The target is a DUF1508 domain-containing protein from Burkholderiales, and the binder is a nanobody, a single antibody domain that reaches its target mainly through three loops, CDR1, CDR2 and CDR3.

Target sequence: MIVRFNIDPFEDGQFEYRVTHEGEDLFADAGLSGIEECIAAATDGLGRDAVAAEVAYKGIVSGTYALASLALVSAQIAEHALQTTTAIEEVSHTRDADS

Starting binder sequence: QVQLQESGGGLVAAGGSLRLSCAASGNVDSIKYRGWYRQAPGKERELVASINVLGATKYADSVKGRFTISRDNAKNTVYLAMASLKPEDTAVYYCAAAKFPLLRGGRPLLDSIDYWGQGTQVTVSS

Here is the predicted structure of the unmutated complex.
């Protein structure tokens, strides 16, 4: 089973995640301190039936990772998720300003 | 519509073992979380052990190493194997199920639990 980690800003500089499979919600948590912490906590909720997760930040997918990578390189995955979303938002902002 | 039925409670001497069962019936395909909770007289209901739809398990610190949650998906049943029982484990044990567990600090909010069993008494004598 490949799940998706849907990570979003939450209240007061905190973050939340929802773990989904084929669009169906499986579980969620909130009040986390950052994107990496969301990845770590969501990964802790994966049992033997999950083999990988697709990571999305603010609706923008940055990659699909096996369980070993989620555990071992969570900081790099979080940084890439932030950079990917930031890059997409910069392009969208520039186009709106060029109206 | 899901119904949960606990069984396996009873009186046991300290150091003994019990195995609780929770059979689920009805629209069980919607369930994403199964758990065991307990409530002693005058205390709040607390999480004992849980298992989610992906097979991840969690335990209260007070029962780690002594209790084991497991499931049989063919029977729609979860189990709580309790070993090295202590008088402090005396409580009514409830099984619980949720369609979408909303967590805080890694534990489901009680308000996100959709279904509860009627409870089974566990009494551990000194």
């Amino acid at each position: 089973m490949i799940v998706r980690f849907n990570i979003d800003p939450f209240e007061d500089g905190q973050f939340e995640y929802r773990v989904t499979h084929e669009g169906e919600d499986l579980f969620a948590d909130a009040g986390l301190s950052g994107i990496e912490e969301c990845i770590a906590a969501a990964t802790d909720g994966l049992g033997r039936d999950a083999v990988a997760a697709e990571v999305a930040y603010k609706g923008i997918v940055s990659g699909t990772y096996a369980l070993a990578s989620l555990a071992l390189v969570s900081a790099q995955i979080a940084e890439h998720a932030l950079q990917t979303t930031t890059a997409i938002e910069e392009v969208s902002h520039t186009r709106d300003a060029d109206s | 519509q899901v119904q949960l039925q606990e069984s396996g409670g009873g009186l046991v001497a300290a150091g003994g073992s019990l195995r609780l069962s929770c059979a689920a019936s009805g629209n069980v395909d919607s369930i994403k979380y199964r758990g065991w909770y307990r409530q002693a007289p005058g205390k709040e209901r607390e999480l004992v052990a849980s298992i989610n739809v992906l097979g991840a398990t969690k335990y209260a610190d007070s029962v780690k190493g002594r209790f084991t949650i497991s499931r049989d998906n063919a029977k729609n049943t979860v189990y709580l194997a309790m070993a090295s029982l202590k008088p402090e484990d005396t409580a009514v044990y409830y099984c619980a199920a949720a369609k979408f567990p909303l967590l805080r600090g890694g534990r489901p909010l009680l308000d996100s639990i959709d279904y509860w069993g009627q409870g089974t008494q566990v009494t551990v004598s000194s």

Everything said here about structure and binding comes from computation, not from measurement. Residues are numbered sequentially along each chain, so the binder's numbers may differ from standard antibody schemes.

Step 1 tests the mutation N52->T on the starting binder, which serves as the first running best. Relative to it, the T52 variant is predicted to bind worse. Position 52 lies in CDR2, where the side chain of N52 hydrogen-bonds to the backbone of target residue G45. In the model, T52 makes only slight contact with G45 and the hydrogen bond is gone. Threonine is polar too, but its side chain is shorter than asparagine's amide, which may be why the bond is not replaced. N52 stays.

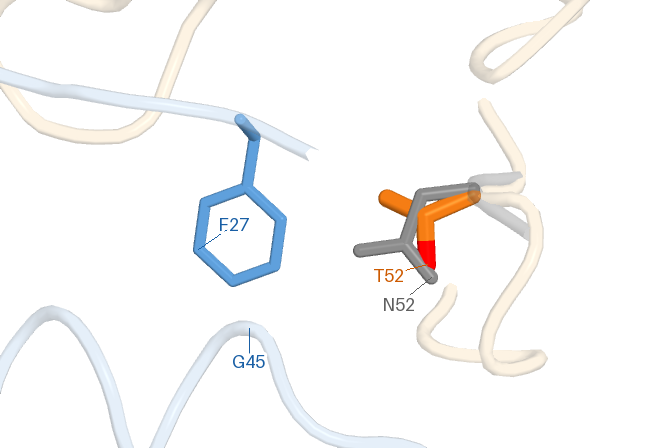
Close-up of N52->T with target residues F27 and G45; in close-ups the old side chain is gray, the new one orange and the target blue. Dashes in these pictures mark polar contacts in a single prediction; the text follows the consensus of the predictions, so the two can differ.

Step 2 changes two neighbors in CDR2, V53->T and L54->V. Together the two mutations seem to hurt binding badly, according to the prediction. In the running best, V53 packs against target L26. L54 sits among target residues M1, V3, L26 and L46, and its backbone pairs with the backbones of G47, R48 and D49. For the double mutant, the model settles on no reliable placement, so the new contacts cannot be read. One plausible reason is lost greasy surface: threonine is more polar than valine, and valine is smaller than leucine. The two effects cannot be separated here. Both original residues are kept.

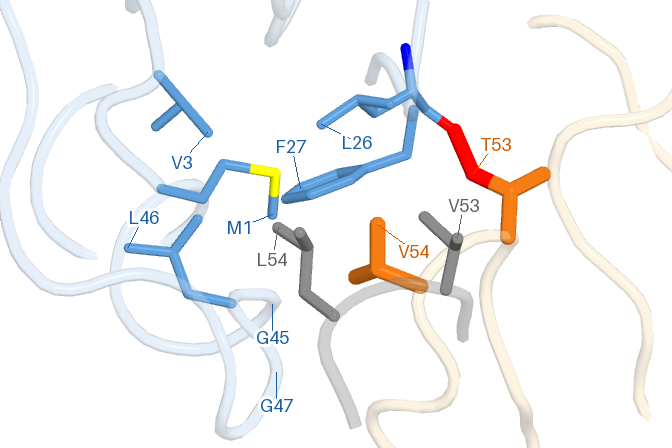
Close-up of L54->V and V53->T with target residues M1, V3, L26, F27, G45, L46 and G47.

Step 3 makes the mutation K32->R in CDR1. Introducing R32 is predicted to lower binding to the target. K32 forms a salt bridge with target E24 and also packs against E24 and L26. R32 still packs against L26, but its contact with E24 disappears. Both side chains are positively charged, so charge alone does not seem to be enough; arginine's bulkier head group may simply suit this spot less well. K32 remains in the running best.

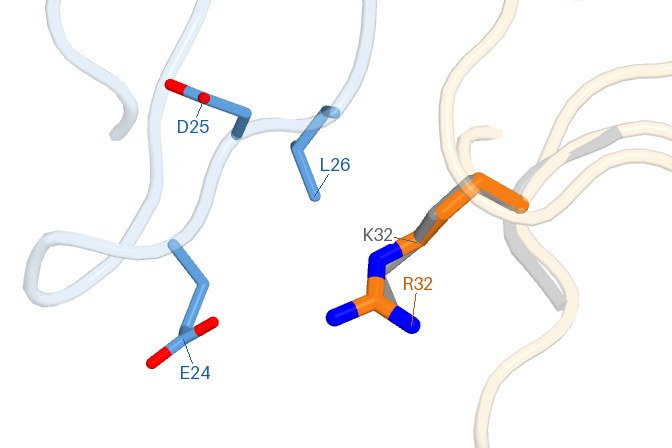
Close-up of K32->R with target residues E24, D25 and L26.

Step 4 combines L54->Y in CDR2 with R104->D in CDR3. Owing to this pair, the complex is expected to weaken sharply. L54 is the leucine held among target M1, V3, L26 and L46, while R104 packs against target A30. The model gives no dependable pose for either new residue. Tyrosine is larger than leucine and carries a polar hydroxyl, and aspartate puts a negative charge near the target's acidic D29, so either change could be at fault. Neither is carried forward.

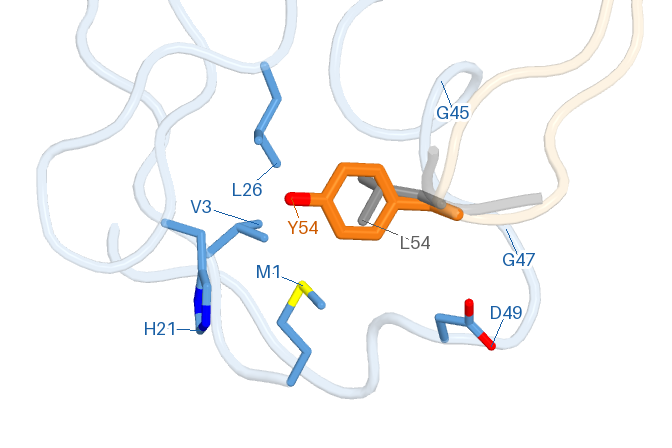
Close-up of L54->Y, laid onto the earlier design's pose, with target residues M1, V3, H21, L26, G45, G47 and D49.

Step 5 brings in A56->T in CDR2 with F100->Y and G105->P in CDR3. Relative to the running best, this triple mutant is predicted to bind much worse. A56 packs against target G45, F100 lies against target D25, L26, F27 and A28, and G105 only grazes D29. None of the three new residues is placed with confidence. Tyrosine adds a polar group to a largely greasy contact, and proline is the most rigid residue for a loop, but the trio does not show which change does the harm. All three are dropped.

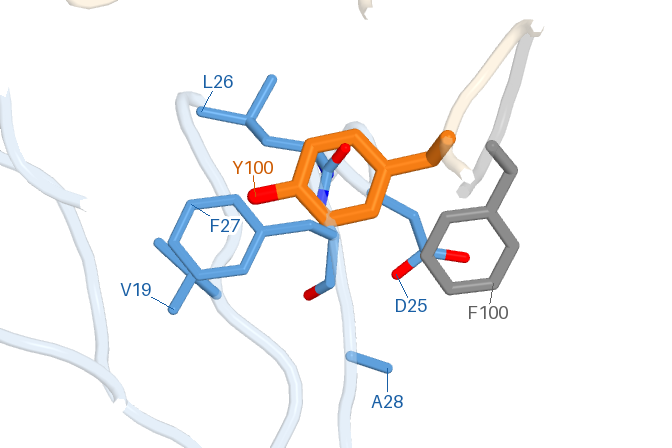
Close-up of F100->Y, laid onto the earlier design's pose, with target residues V19, D25, L26, F27 and A28.

Step 6 tests A56->T alone. The mutation seems to hurt binding, and the predicted loss is large. A56 rests against target G45 in CDR2, and with T56 the model no longer finds a trustworthy pose. Since nothing else changes, this result belongs to T56 itself. Threonine is larger than alanine, so a lack of room beside G45 is a reasonable inference. A56 is retained.

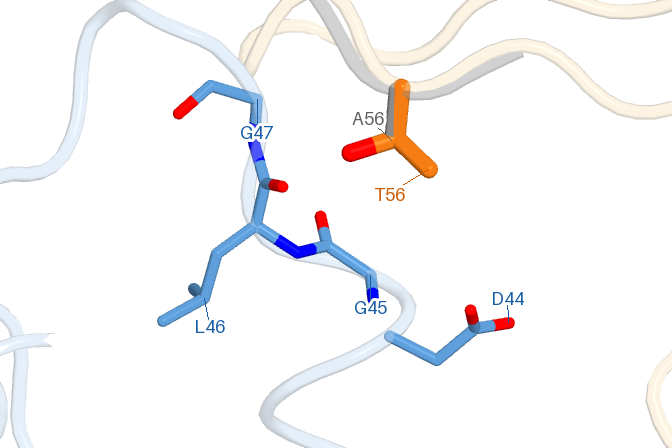
Close-up of A56->T, laid onto the earlier design's pose, with target residues D44, G45, L46 and G47.

Step 7 introduces G55->S in CDR2 together with F100->W and L102->G in CDR3. Introducing the three is predicted to lower binding to the target by a wide margin. Some contacts grow: S55 packs against target R48 and hydrogen-bonds to D49, where G55 merely brushed G47, and the backbone of binder G105 gains a hydrogen bond to D29. Others shrink: W100 keeps D25, L26 and A28 but loses F27, and R104 no longer packs against A30. Residue 102 has only marginal contact with A28 in either form. Tryptophan is bulkier than phenylalanine and may fit less well, though the contacts leave the size of the drop largely unexplained. The running best is unchanged.

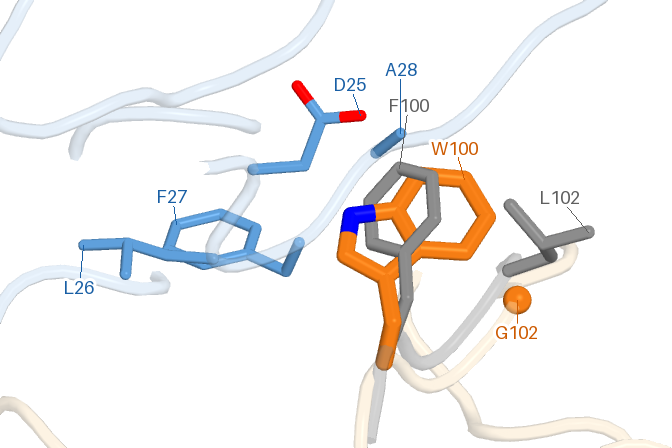
Close-up of F100->W and L102->G with target residues D25, L26, F27 and A28.

Step 8 pairs L54->G in CDR2 with G105->A in CDR3. Owing to these mutations, the complex is predicted to weaken greatly. Glycine has no side chain to fill the space that L54 occupies among M1, V3, L26 and L46 of the target. At position 105 the change is small, from glycine's light touch on D29 to alanine. Neither new residue is modelled with confidence. The missing leucine side chain is the likelier cause, but the pair does not isolate it. L54 and G105 stay.

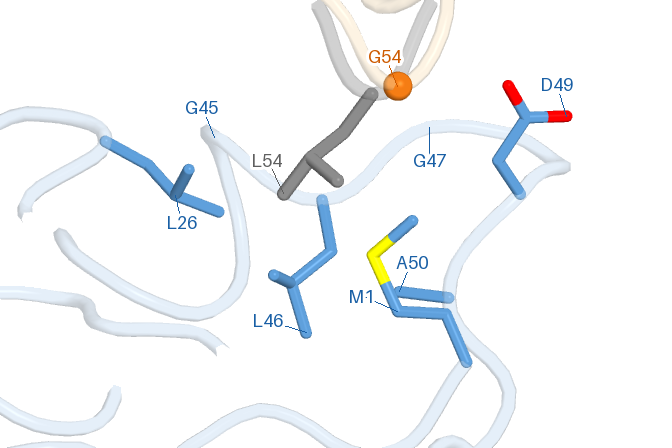
Close-up of L54->G, laid onto the earlier design's pose, with target residues M1, L26, G45, L46, G47, D49 and A50.

Step 9 changes two CDR3 residues, P101->F and G105->R. Relative to the running best, the double mutant is predicted to bind more strongly. P101 packs against target F27 and pairs backbone to backbone with A28. F101 gives up the packing on F27 but pairs with both L26 and A28. R105 does more than the glycine it replaces: its backbone hydrogen-bonds to D29 and pairs with the backbone of A30, and the residue packs against G31. Elsewhere, A56 gains contact with L46 and the backbone of R104 bonds to D29, while K32 loses its packing on E24 and L103 its packing on A28. Arginine's positive charge near acidic D29 may contribute, but the credit cannot be divided between the two mutations. Both are carried forward.

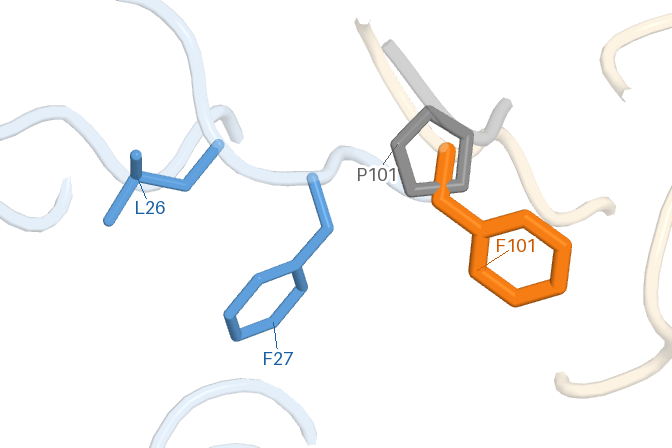
Close-up of P101->F with target residues L26 and F27.

Step 10 replaces the new arginine, R105->I. The mutation seems to hurt binding in the prediction. Oddly, the modelled contacts are the same as before: I105 keeps the backbone hydrogen bond to target D29, the backbone pairing with A30 and the packing on G31. The contacts therefore do not explain the loss. Isoleucine has no charge, so losing arginine's positive charge near D29 is a possible cause. R105 is kept.

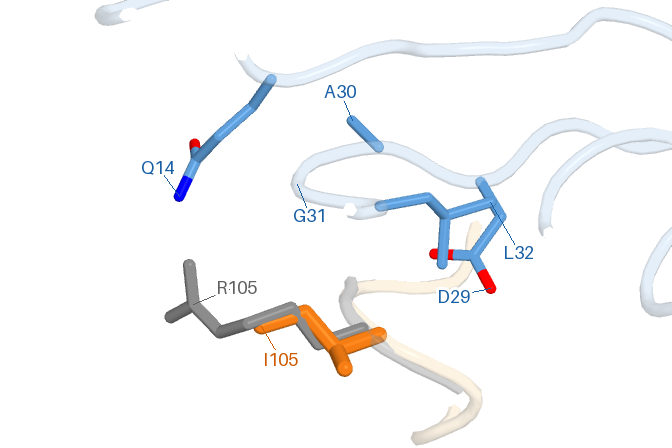
Close-up of R105->I with target residues Q14, D29, A30, G31 and L32.

Step 11 joins K32->Y in CDR1 with L102->I in CDR3. Introducing the pair is predicted to lower binding to the target severely. K32 holds a salt bridge with target E24 and packs against L26; Y32 keeps only the packing. Residue 102 touches A28 slightly before and after, and V53 loses its contact with L26. Tyrosine cannot supply the positive charge that E24 attracts, which probably accounts for part of the drop, though L102->I may add to it. Both mutations are discarded.

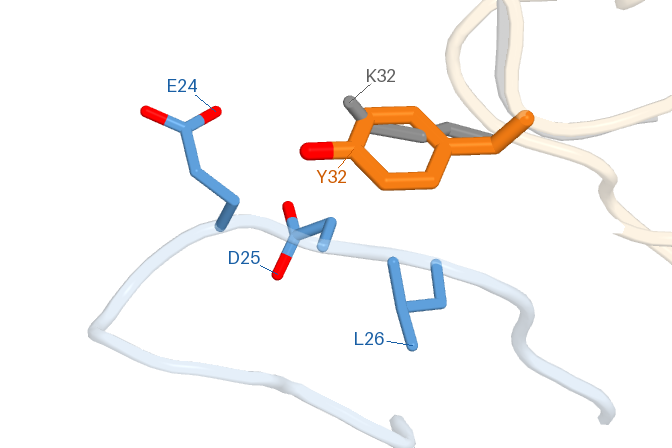
Close-up of K32->Y with target residues E24, D25 and L26.

Step 12 combines L54->D and K58->T in CDR2 with G106->P in CDR3. Owing to these three, the complex is predicted to weaken drastically. L54 still sits in its greasy surroundings of M1, V3, L26 and L46, K58 lightly touches target D44, and the backbone of G106 hydrogen-bonds to D29. The model offers no reliable position for any replacement. A charged aspartate is poorly suited to a greasy site, and proline limits backbone hydrogen bonding, so there is more than one likely culprit. The running best stands.

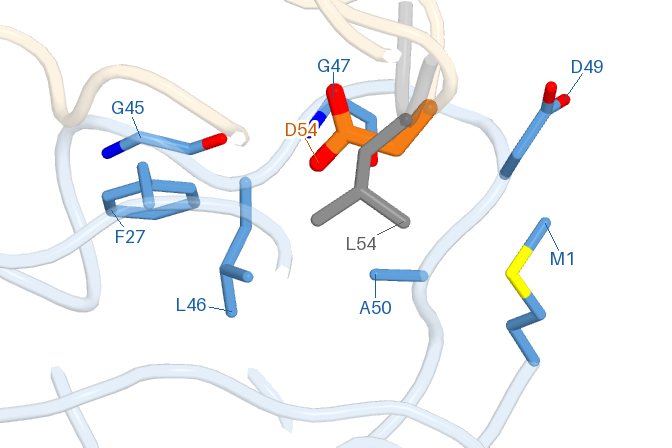
Close-up of L54->D, laid onto the earlier design's pose, with target residues M1, F27, G45, L46, G47, D49 and A50.

Step 13 makes the single mutation F101->H in CDR3. Relative to the running best, the H101 variant is predicted to bind about the same. Both residues pair through their backbones with target L26 and A28. The only listed difference is elsewhere, where A56 loses its packing on L46. Because the contacts at 101 come from the backbone, it is reasonable that swapping one aromatic side chain for another matters little. With no gain predicted, F101 is kept.

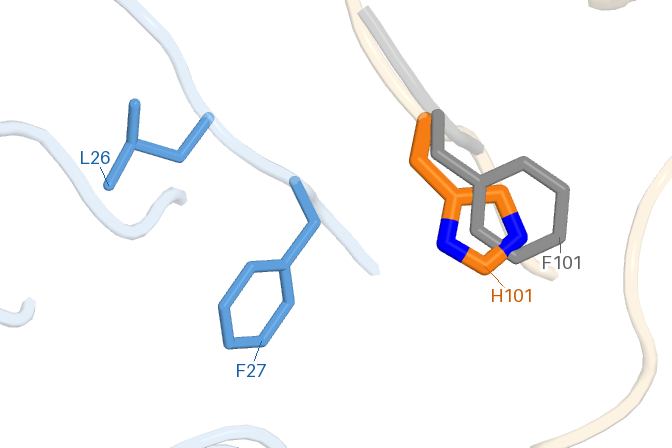
Close-up of F101->H with target residues L26 and F27.

Step 14 changes three CDR3 residues, F100->L, L103->H and R105->K. The combination seems to hurt binding, according to the prediction. L100 keeps D25, L26 and F27 of the target but loses A28. H103 retains the backbone pairing with A28 and the packing on D29, and its side chain adds a hydrogen bond to the backbone of A28. K105 repeats every contact of R105, and A56 loses L46. The smaller, non-aromatic leucine at 100 may be part of the cost, but the trio does not settle it. None of the three is adopted.

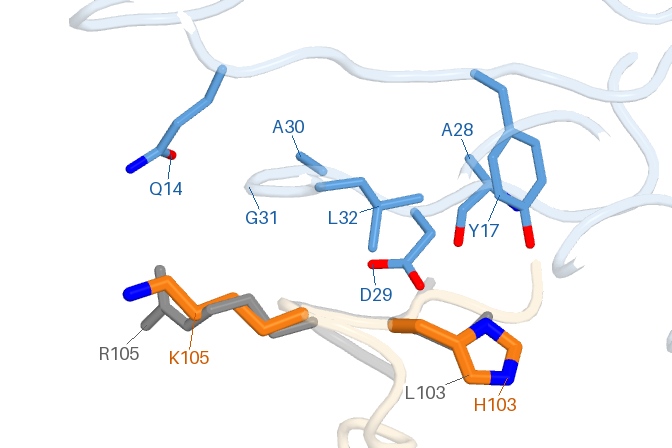
Close-up of R105->K and L103->H with target residues Q14, Y17, A28, D29, A30, G31 and L32.

Step 15 tests L103->Y alone. Introducing Y103 is predicted to raise binding to the target. L103 pairs with the backbone of A28 and packs against D29. Y103 keeps both contacts and also packs against F27. Tyrosine's aromatic ring offers more surface than leucine, which fits the added contact with another aromatic residue. Y103 joins F101 and R105 in the running best.

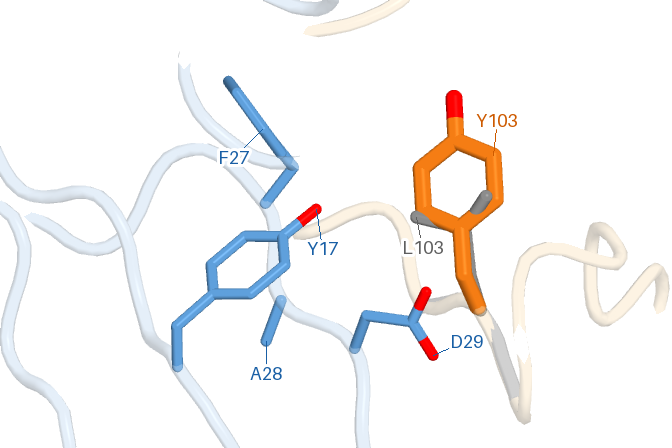
Close-up of L103->Y with target residues Y17, F27, A28 and D29.

Step 16 pairs F100->L with Y103->G, both in CDR3. Owing to the two mutations, the complex is expected to weaken heavily. F100 now packs against target R18, D25, L26, F27 and A28, whereas L100 reaches only D25 and F27. G103 keeps the backbone pairing with A28 but none of tyrosine's packing. In CDR2, L54 also loses contacts with V3, D49 and A50. Two aromatic side chains vanish together, and the lost surface is a likely reason, with no way to weigh one against the other. F100 and Y103 remain.

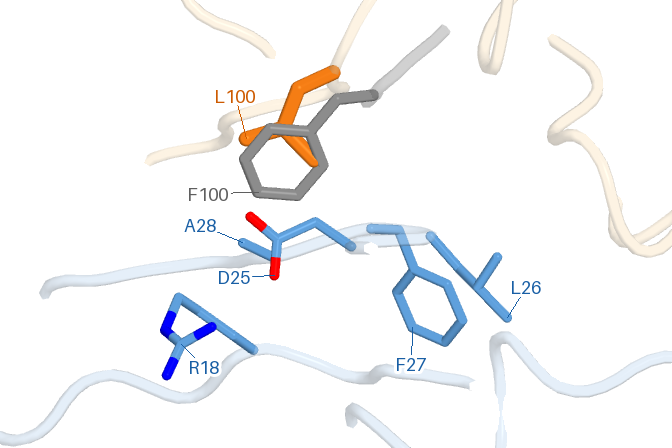
Close-up of F100->L with target residues R18, D25, L26, F27 and A28.

Step 17 combines Y103->V with R104->D in CDR3. Relative to the running best, this pair is predicted to bind far worse. V103 keeps its backbone pairing with A28 and its packing on D29 but loses F27. D104 barely meets D29, losing both the backbone hydrogen bond there and the packing on A30. Neighboring R105 loses its pairing with A30 and its packing on G31. A new salt bridge between K58 and target D44 does not make up for this. Two negative charges, D104 and target D29, should repel, which may explain some of the damage. Neither mutation is kept.

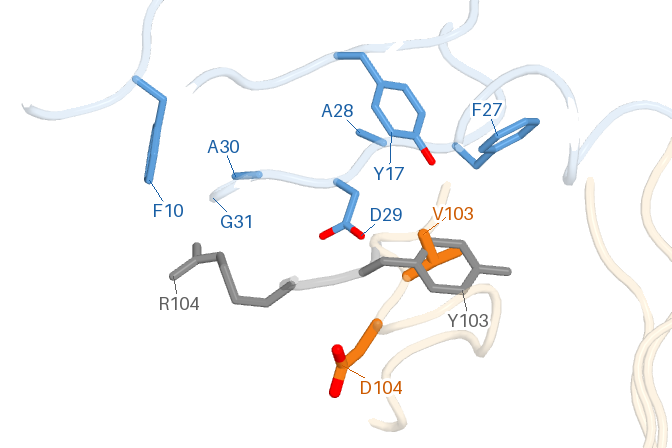
Close-up of Y103->V and R104->D with target residues F10, Y17, F27, A28, D29, A30 and G31.

Step 18 introduces A56->G in CDR2 with F101->I and R104->Y in CDR3. Together the three mutations seem to help binding, as far as the prediction goes. G56 has only faint contact with G45, L46 and G47, where A56 packed on G45. I101 packs against F27 and keeps the backbone pairing with A28, but not the one with L26. Y104 preserves the backbone hydrogen bond to D29 and packs on G31 as well as A30. Y103 shifts, gaining A28 packing and backbone pairing with A30 while losing F27, and L54 gives up L46 and A50. The larger contact of aromatic Y104 may help, but no single mutation can claim the gain. All three are carried forward.

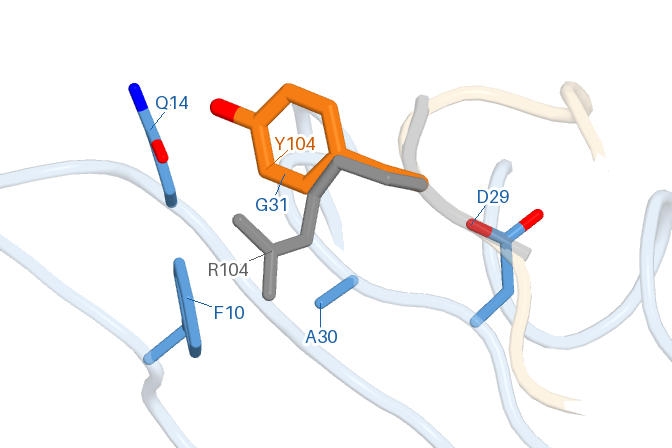
Close-up of R104->Y with target residues F10, Q14, D29, A30 and G31.

This last variant is the overall best, and it is predicted to bind far more strongly than the starting binder. It differs from the start by A56->G, P101->I, L103->Y, R104->Y and G105->R.

Final binder sequence: QVQLQESGGGLVAAGGSLRLSCAASGNVDSIKYRGWYRQAPGKERELVASINVLGGTKYADSVKGRFTISRDNAKNTVYLAMASLKPEDTAVYYCAAAKFILYYRGRPLLDSIDYWGQGTQVTVSS

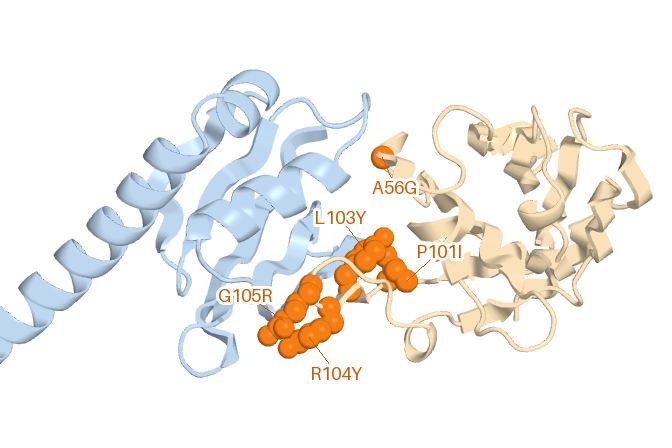
The whole final complex, with the target in pale blue, the binder in pale orange and the side chains that differ from the start as orange spheres.

For this target, the predictions favor a binder that lays CDR3 along target residues L26 to G31 while CDR2 holds M1, V3 and the G45 to D49 loop. In CDR3, they favor phenylalanine at 100; tyrosine, tryptophan and leucine appear there only in losing combinations. Position 101 is tolerant, with histidine predicted about equal to phenylalanine and isoleucine part of a winning trio. Tyrosine at 103 is supported by a mutation made alone. Tyrosine at 104 is supported only in company, and aspartate there is best avoided, since both combinations containing it are predicted to fare far worse. Arginine at 105 arrives in a winning pair, and replacing it with isoleucine alone is predicted to cost binding. At 106, glycine's backbone bonds to D29, and the one combination with proline there does badly in the predictions.

In CDR2, the predictions favor leucine at 54: valine, tyrosine, glycine and aspartate all accompany large losses, though never as lone changes. N52 should keep its side-chain hydrogen bond to G45, as threonine alone is predicted to do worse. Position 56 needs a small residue; threonine alone is very costly in the predictions, while glycine is accepted within a winning trio. In CDR1, lysine at 32 is predicted to suit acidic E24 better than arginine does, and tyrosine, tested with a second change, also loses the salt bridge. Overall, the predictions favor keeping greasy and aromatic surface at 54, 100, 103 and 104, keeping positive charge at 32 and 105, and avoiding bulk at 56 and negative charge near D29.